Engineer: The target is a DUF465 domain-containing protein from Pseudomonadota.

Target sequence: MSHTPFELSEEFPEYAPLIQKMNKGDAHFQRLTEAYHTLNRYVHRAESDIEPTSHQYLEEMKVRRSHLKDEILQMLKTGSEKPESDTPSSENPSIHSDF

Starting minibinder: LSEGLSLKERRRRARRAVKTLIEMAAELAMVISVELGASPEKIERIGEAIGKDMSKEAYKVYREAFSKKEAKKEVKKDYKEYKKLYKKMLKKMQ

Here is the predicted structure of the unmutated complex.
């Protein structure tokens, strides 16, 4: 809770009030942000004290952190335009809409 | 050559490396379960899949300092620790 070098409010300062609101009112958002902070804390610790056999897991954790950050951002964008009611739990549809 | 680490020290290093691996595996399993919104059944399957992969890696690490029989024994204990840690992390997310 106390020390995370890449807090979501620091990553997305323009969404800081919305992040606070959604953390109180949306259990799914809260779970995603807790998972993000947990990964961020662990990656930060592990980079200074990791054994060679654990580098594969560290890299996978960094990938998952990026995926969580993207999913959180998508929820913030949707929440600033329209309240979420039933959301498909996948990916970035914007990639496919560019074609 | 400068590599003359004692068996005791090689075993200590192996245990330290596997402790890190256990923690990373449990956190990764927890994050995947959260990402997918996993049901209790999926939580069990994710934990088993990651735990199996962790056990294979832990065995390789232990075989550098332990016999085959001893390495299997160590991995069996570590798998139990992994499961306890994974469940503890998921409970804190409730």
């Amino acid at each position: 809770m106390s020390h995370t070098p890449f807090e979501l409010s620091e990553e997305f300062p323009e969404y800081a009030p919305l992040i606070q609101k959604m953390n109180k009112g949306d259990a799914h958002f809260q779970r995603l942000t807790e998972a993000y902070h947990t990964l961020n804390r662990y990656v930060h610790r592990a980079e200074s004290d990791i054994e060679p056999t654990s580098h594969q897991y560290l890299e996978e954790m960094k990938v998952r952190r990026s995926h969580l950050k993207d999913e959180i951002l998508q929820m913030l964008k949707t929440g600033s335009e329209k309240p979420e009611s039933d959301t498909p739990s996948s990916e970035n549809p914007s990639i496919h809409s560019d074609f | 050559l400068s590599e003359g680490l004692s068996l005791k020290e090689r075993r200590r290093r192996a245990r330290r490396a596997v402790k890190t691996l256990i923690e990373m595996a449990a956190e990764l399993a927890m994050v995947i379960s959260v990402e997918l919104g996993a049901s209790p059944e999926k939580i069990e399957r994710i934990g088993e899949a990651i735990g199996k992969d962790m056990s294979k890696e832990a065995y390789k690490v232990y075989r550098e300092a332990f016999s085959k029989k001893e390495a299997k024994k160590e991995v069996k204990k570590d798998y139990k620790e992994y499961k306890k840690l994974y469940k503890k992390m998921l409970k804190k997310m409730q």

Analyst: All structures and binding effects here are computed, not measured.

Engineer: The first candidate is G37N+E57R. Neither binder residue, G37 in a loop or E57 in helix 2, has a steady target contact. What happens?

Analyst: Computed binding goes up sharply, making this the best design so far. R57 hydrogen-bonds to target Q56 and lies against Q56 and Y57, while N37 grazes target H28 and R31. Arginine's long reach may explain the gain, but neither substitution is tested alone.

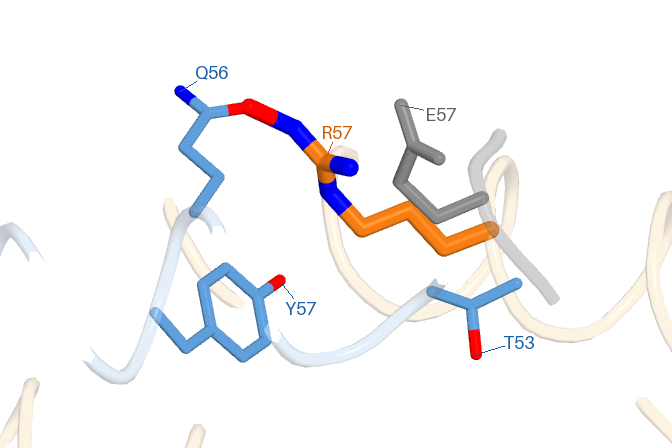
E57R near target T53, Q56 and Y57, with the old side chain gray, the new one orange and target residues blue. The close-ups each come from a single predicted structure, whose polar contacts are dashed; the text follows the consensus of the predictions, so the two can differ.

Engineer: Building on that, what about K42H in helix 2, where the lysine has no lasting target contact?

Analyst: Computed binding goes down, so K42 stays. Histidine finds no steady partner either, and binder E23 gains a salt bridge to target R45. The contacts don't explain the loss.

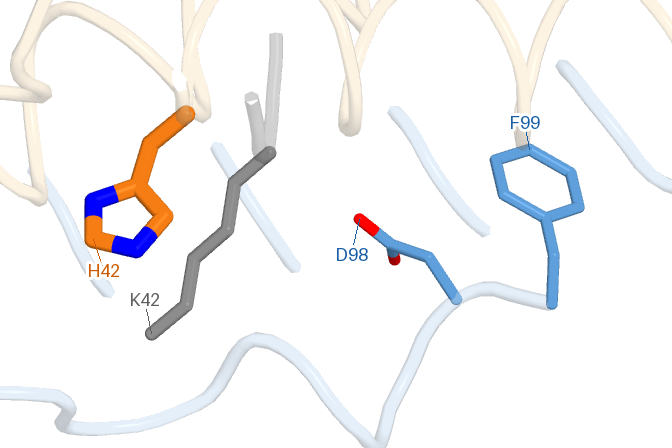
K42H with target D98 and F99.

Engineer: Binder N37 only brushes target H28 and R31. How does N37F fare?

Analyst: It takes computed binding down, and N37 is kept. The ring rests against target H28, but this loop position may suit a small polar residue better than a bulky hydrophobic one.

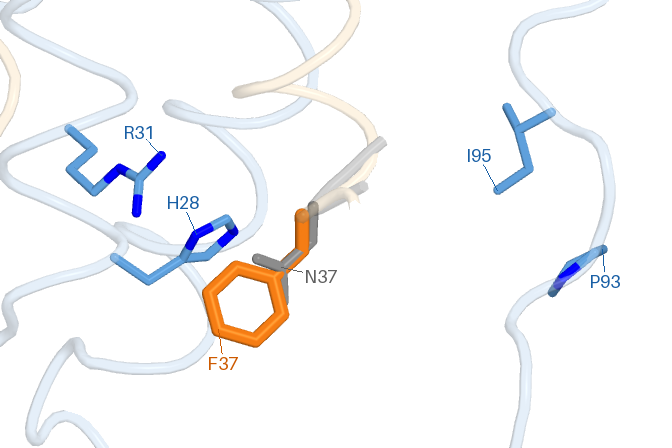
N37F with target H28, R31, P93 and I95.

Engineer: In helix 2, binder I50 makes glancing contact with target Y57. What does I50Y do?

Analyst: Computed binding goes up, and Y50 joins the best design so far. Tyrosine lies against target E60 and hydrogen-bonds to it, probably because the ring holds its hydroxyl within reach of the carboxylate.

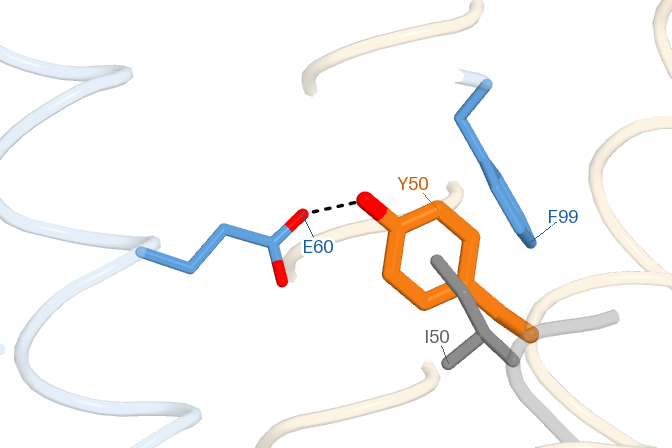
I50Y with target E60 and F99.

Engineer: Y50S keeps a hydroxyl at the position contacting target E60, on a shorter side chain. What follows?

Analyst: A large drop in computed binding. Serine loses target E60 and only skims Y57, apparently too short to span the gap.

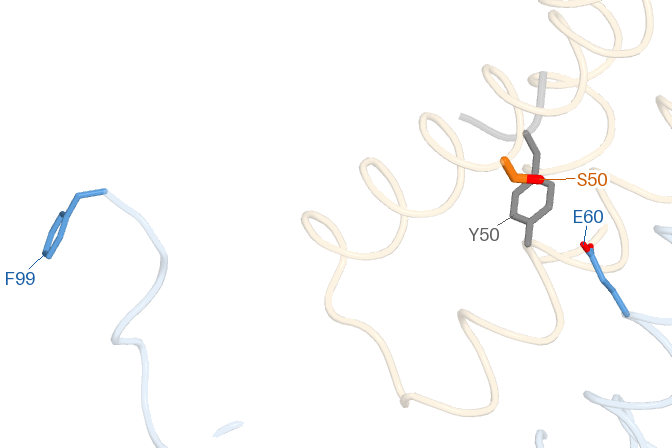
Y50S with target E60 and F99.

Engineer: And Y50H, replacing the tyrosine against target E60 with another polar ring?

Analyst: Computed binding again goes down steeply, so Y50 remains. Histidine also misses target E60 and just grazes Y57. A polar ring seems insufficient without tyrosine's length and geometry.

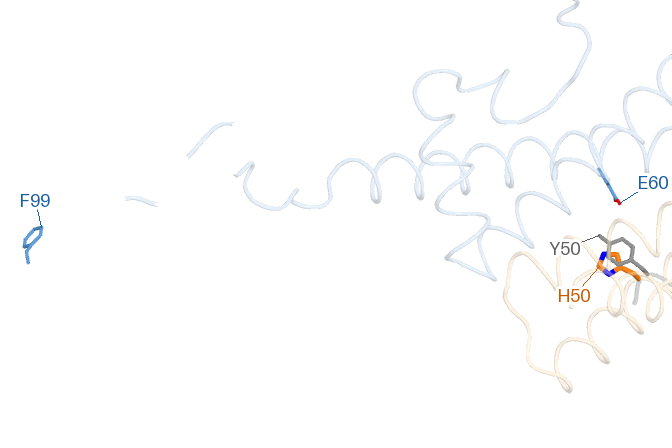
Y50H with target E60 and F99.

Engineer: Binder I32, in helix 1, leans on target R64. What about I32V?

Analyst: Computed binding holds about level. Valine still reaches target R64, suggesting that isoleucine's extra carbon adds little.

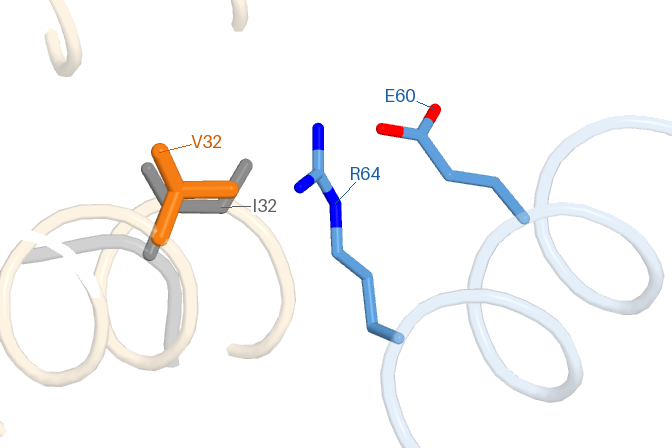
I32V with target E60 and R64.

Engineer: What if I32D swaps that isoleucine beside target R64 for a negative charge?

Analyst: There is little change in computed binding, and I32 stays. Aspartate forms a salt bridge with target R64, but binder Y50 leaves target E60 and hydrogen-bonds to R64 instead. The gains and losses may cancel.

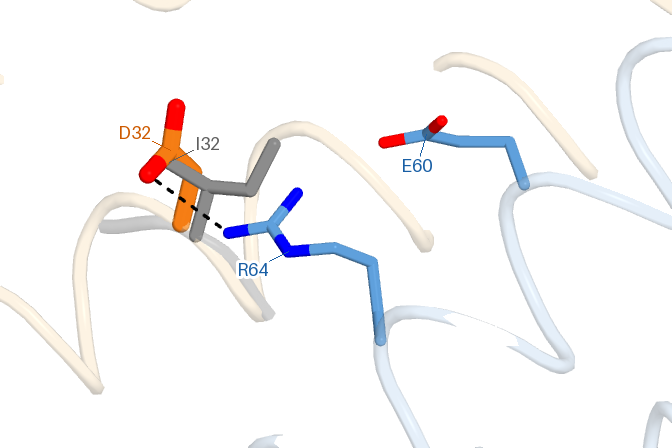
I32D with target E60 and R64.

Engineer: L21F enlarges a helix 1 residue that touches target Y57. How does it compare?

Analyst: Computed binding is about the same, so L21 is retained. Phenylalanine covers target T53, S54 and Y57, but binder D53 and M54 lose their hydrogen bonds to that tyrosine. The broader contact may come at its neighbors' expense.

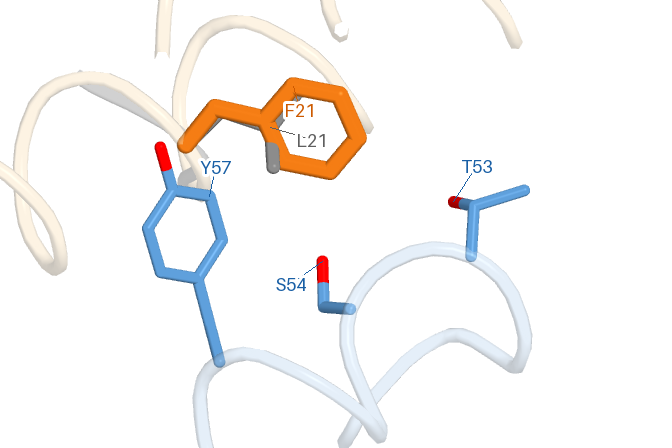
L21F with target T53, S54 and Y57.

Engineer: Binder L28, in helix 1, sits among target Y57, E60 and M61. What comes of L28M?

Analyst: Computed binding goes down a long way. Methionine keeps target E60 and M61 but trades Y57 for R64, and binder Y50, M54 and R57 lose some of their contacts. Leucine's branched, nonpolar shape probably helps seat both helices.

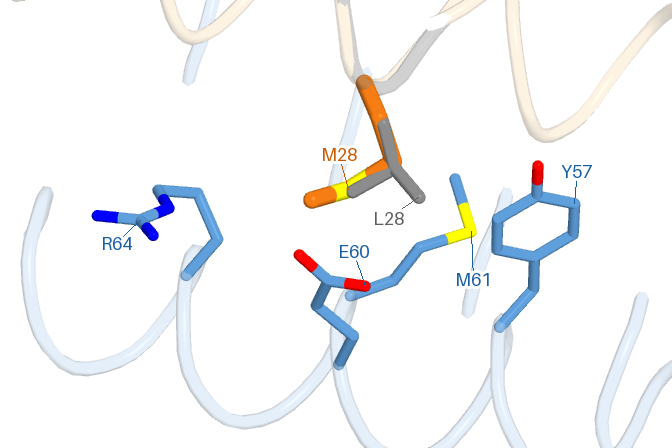
L28M with target Y57, E60, M61 and R64.

Engineer: Earlier in helix 1, binder A17 lightly touches target E51, T53 and S54. What does A17N give?

Analyst: Essentially unchanged computed binding, so A17 stays. Asparagine settles against target E51, while binder N37 loses contact with target H28, possibly an even trade.

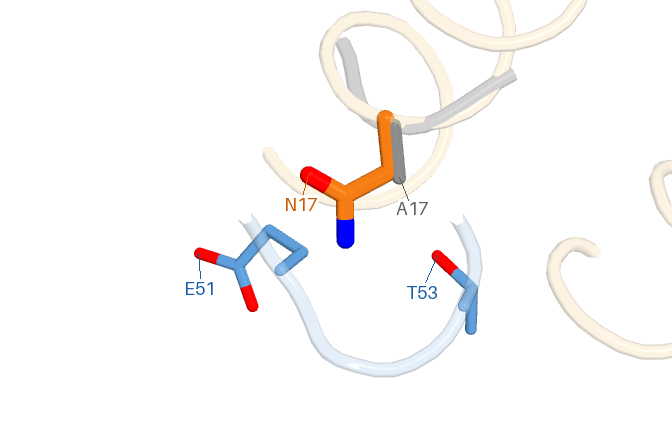
A17N with target E51 and T53.

Engineer: R13Q+L36N changes two helix 1 residues without steady target contacts. What is the result?

Analyst: Computed binding hardly moves, and neither is carried forward. Binder N37 again slips off target H28. Neither new side chain engages the target, which may be why the pair is tolerated.

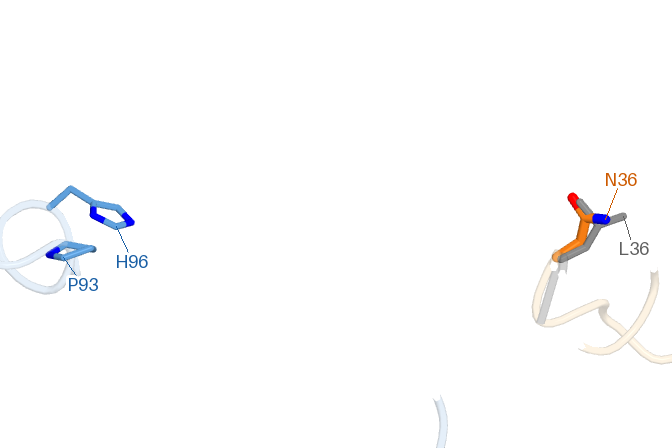
L36N with target P93 and H96.

Engineer: L28K puts a positive charge where leucine meets target Y57, E60 and M61. How does that go?

Analyst: Computed binding goes down sharply. No reliable bound arrangement is predicted, so the new contacts are unknown. Burying a charge beside target Y57 and M61 plausibly costs more than pairing with E60 could return.

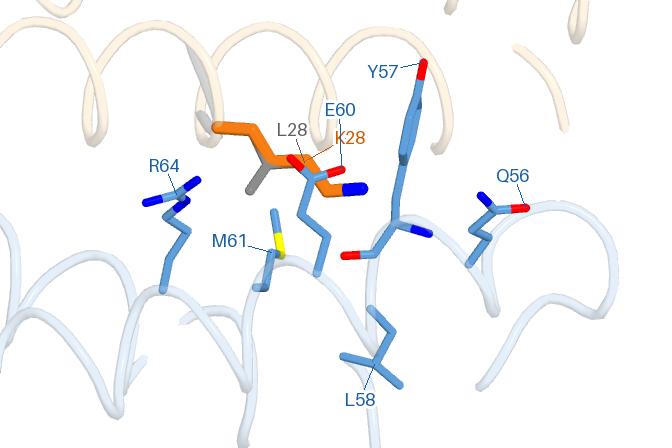
L28K laid onto the earlier design's pose, with target Y57, E60, M61 and R64.

Engineer: What about A17L+A25L in helix 1? Binder A17 skims target E51, T53 and S54, and binder A25 rests on target Y57.

Analyst: The pair sends computed binding far down, and the binder cannot be placed with confidence. A larger residue at 25 might crowd target Y57, but either substitution could be responsible. Both alanines stay.

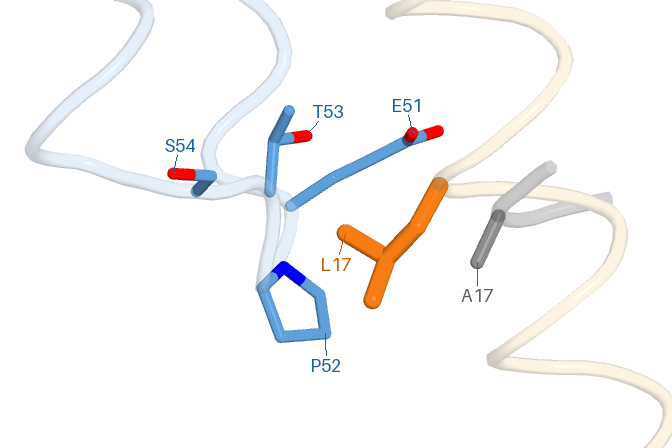
A17L with target E51, P52, T53 and S54.

Engineer: L28K+L36R replaces the leucine against target Y57, E60 and M61, plus one with no steady partner. What happens?

Analyst: Computed binding falls far below that of the best design so far, with no trustworthy complex predicted. L28K alone does likewise, so it probably suffices for the loss, and L36R brings no rescue.

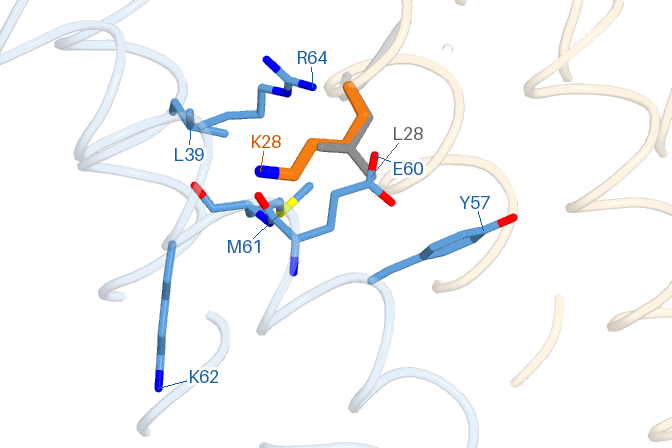
L28K from L28K+L36R, laid onto the earlier design's pose, with target Y57, E60, M61 and R64.

Engineer: Binder E27, in helix 1, lies against target M61. How does E27L do?

Analyst: Computed binding goes up, and the substitution is kept. Leucine contacts target L39 and Y42 as well as M61. This largely hydrophobic patch likely suits a nonpolar side chain better than a carboxylate.

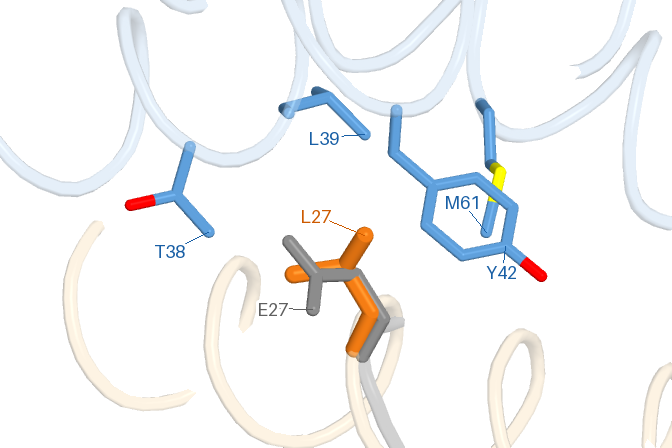
E27L with target T38, L39, Y42 and M61.

Engineer: Which design is best overall?

Analyst: The one carrying E27L+G37N+I50Y+E57R. Its computed binding is far above the start's, and its interface is confidently predicted.

Final sequence: LSEGLSLKERRRRARRAVKTLIEMAALLAMVISVELNASPEKIERIGEAYGKDMSKRAYKVYREAFSKKEAKKEVKKDYKEYKKLYKKMLKKMQ

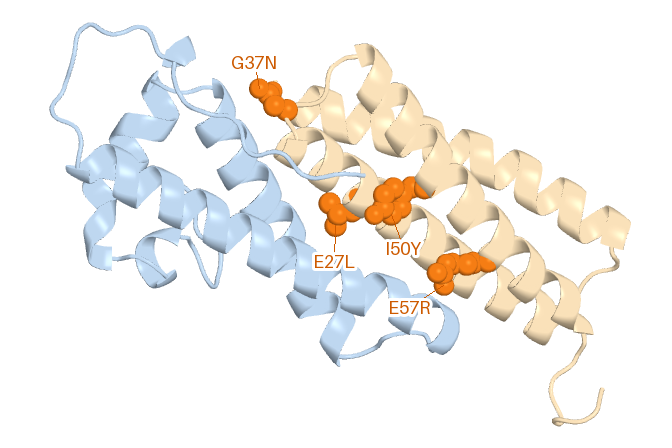
The final complex, with the target pale blue, the binder pale orange and side chains that differ from the start as orange spheres.

Engineer: What does this target want from a binder?

Analyst: The predictions favor a hydrophobic face on helix 1, with binder L21, M24, A25, L27, L28 and V31 covering the surface around target L39, Y42, Y57 and M61. Leucine is preferred over glutamate at 27, and strongly over methionine or lysine at 28. Alongside that face, binder E35 forms a salt bridge with target R64, though no candidate tests its value.

On helix 2, they favor long hydrogen-bonding side chains: tyrosine at 50 for target E60, and probably arginine at 57 for target Q56 and Y57, although its gain is seen only together with G37N. Binder position 32 tolerates valine or aspartate, 21 phenylalanine and 17 asparagine, all without benefit.

They disfavor serine or histidine at binder position 50, phenylalanine at 37, histidine at 42, and leucines at 17 and 25 together. Above all, they favor preserving the fit around target Y57, E60 and M61, since added contacts bring no gain in computed binding when that fit is disturbed.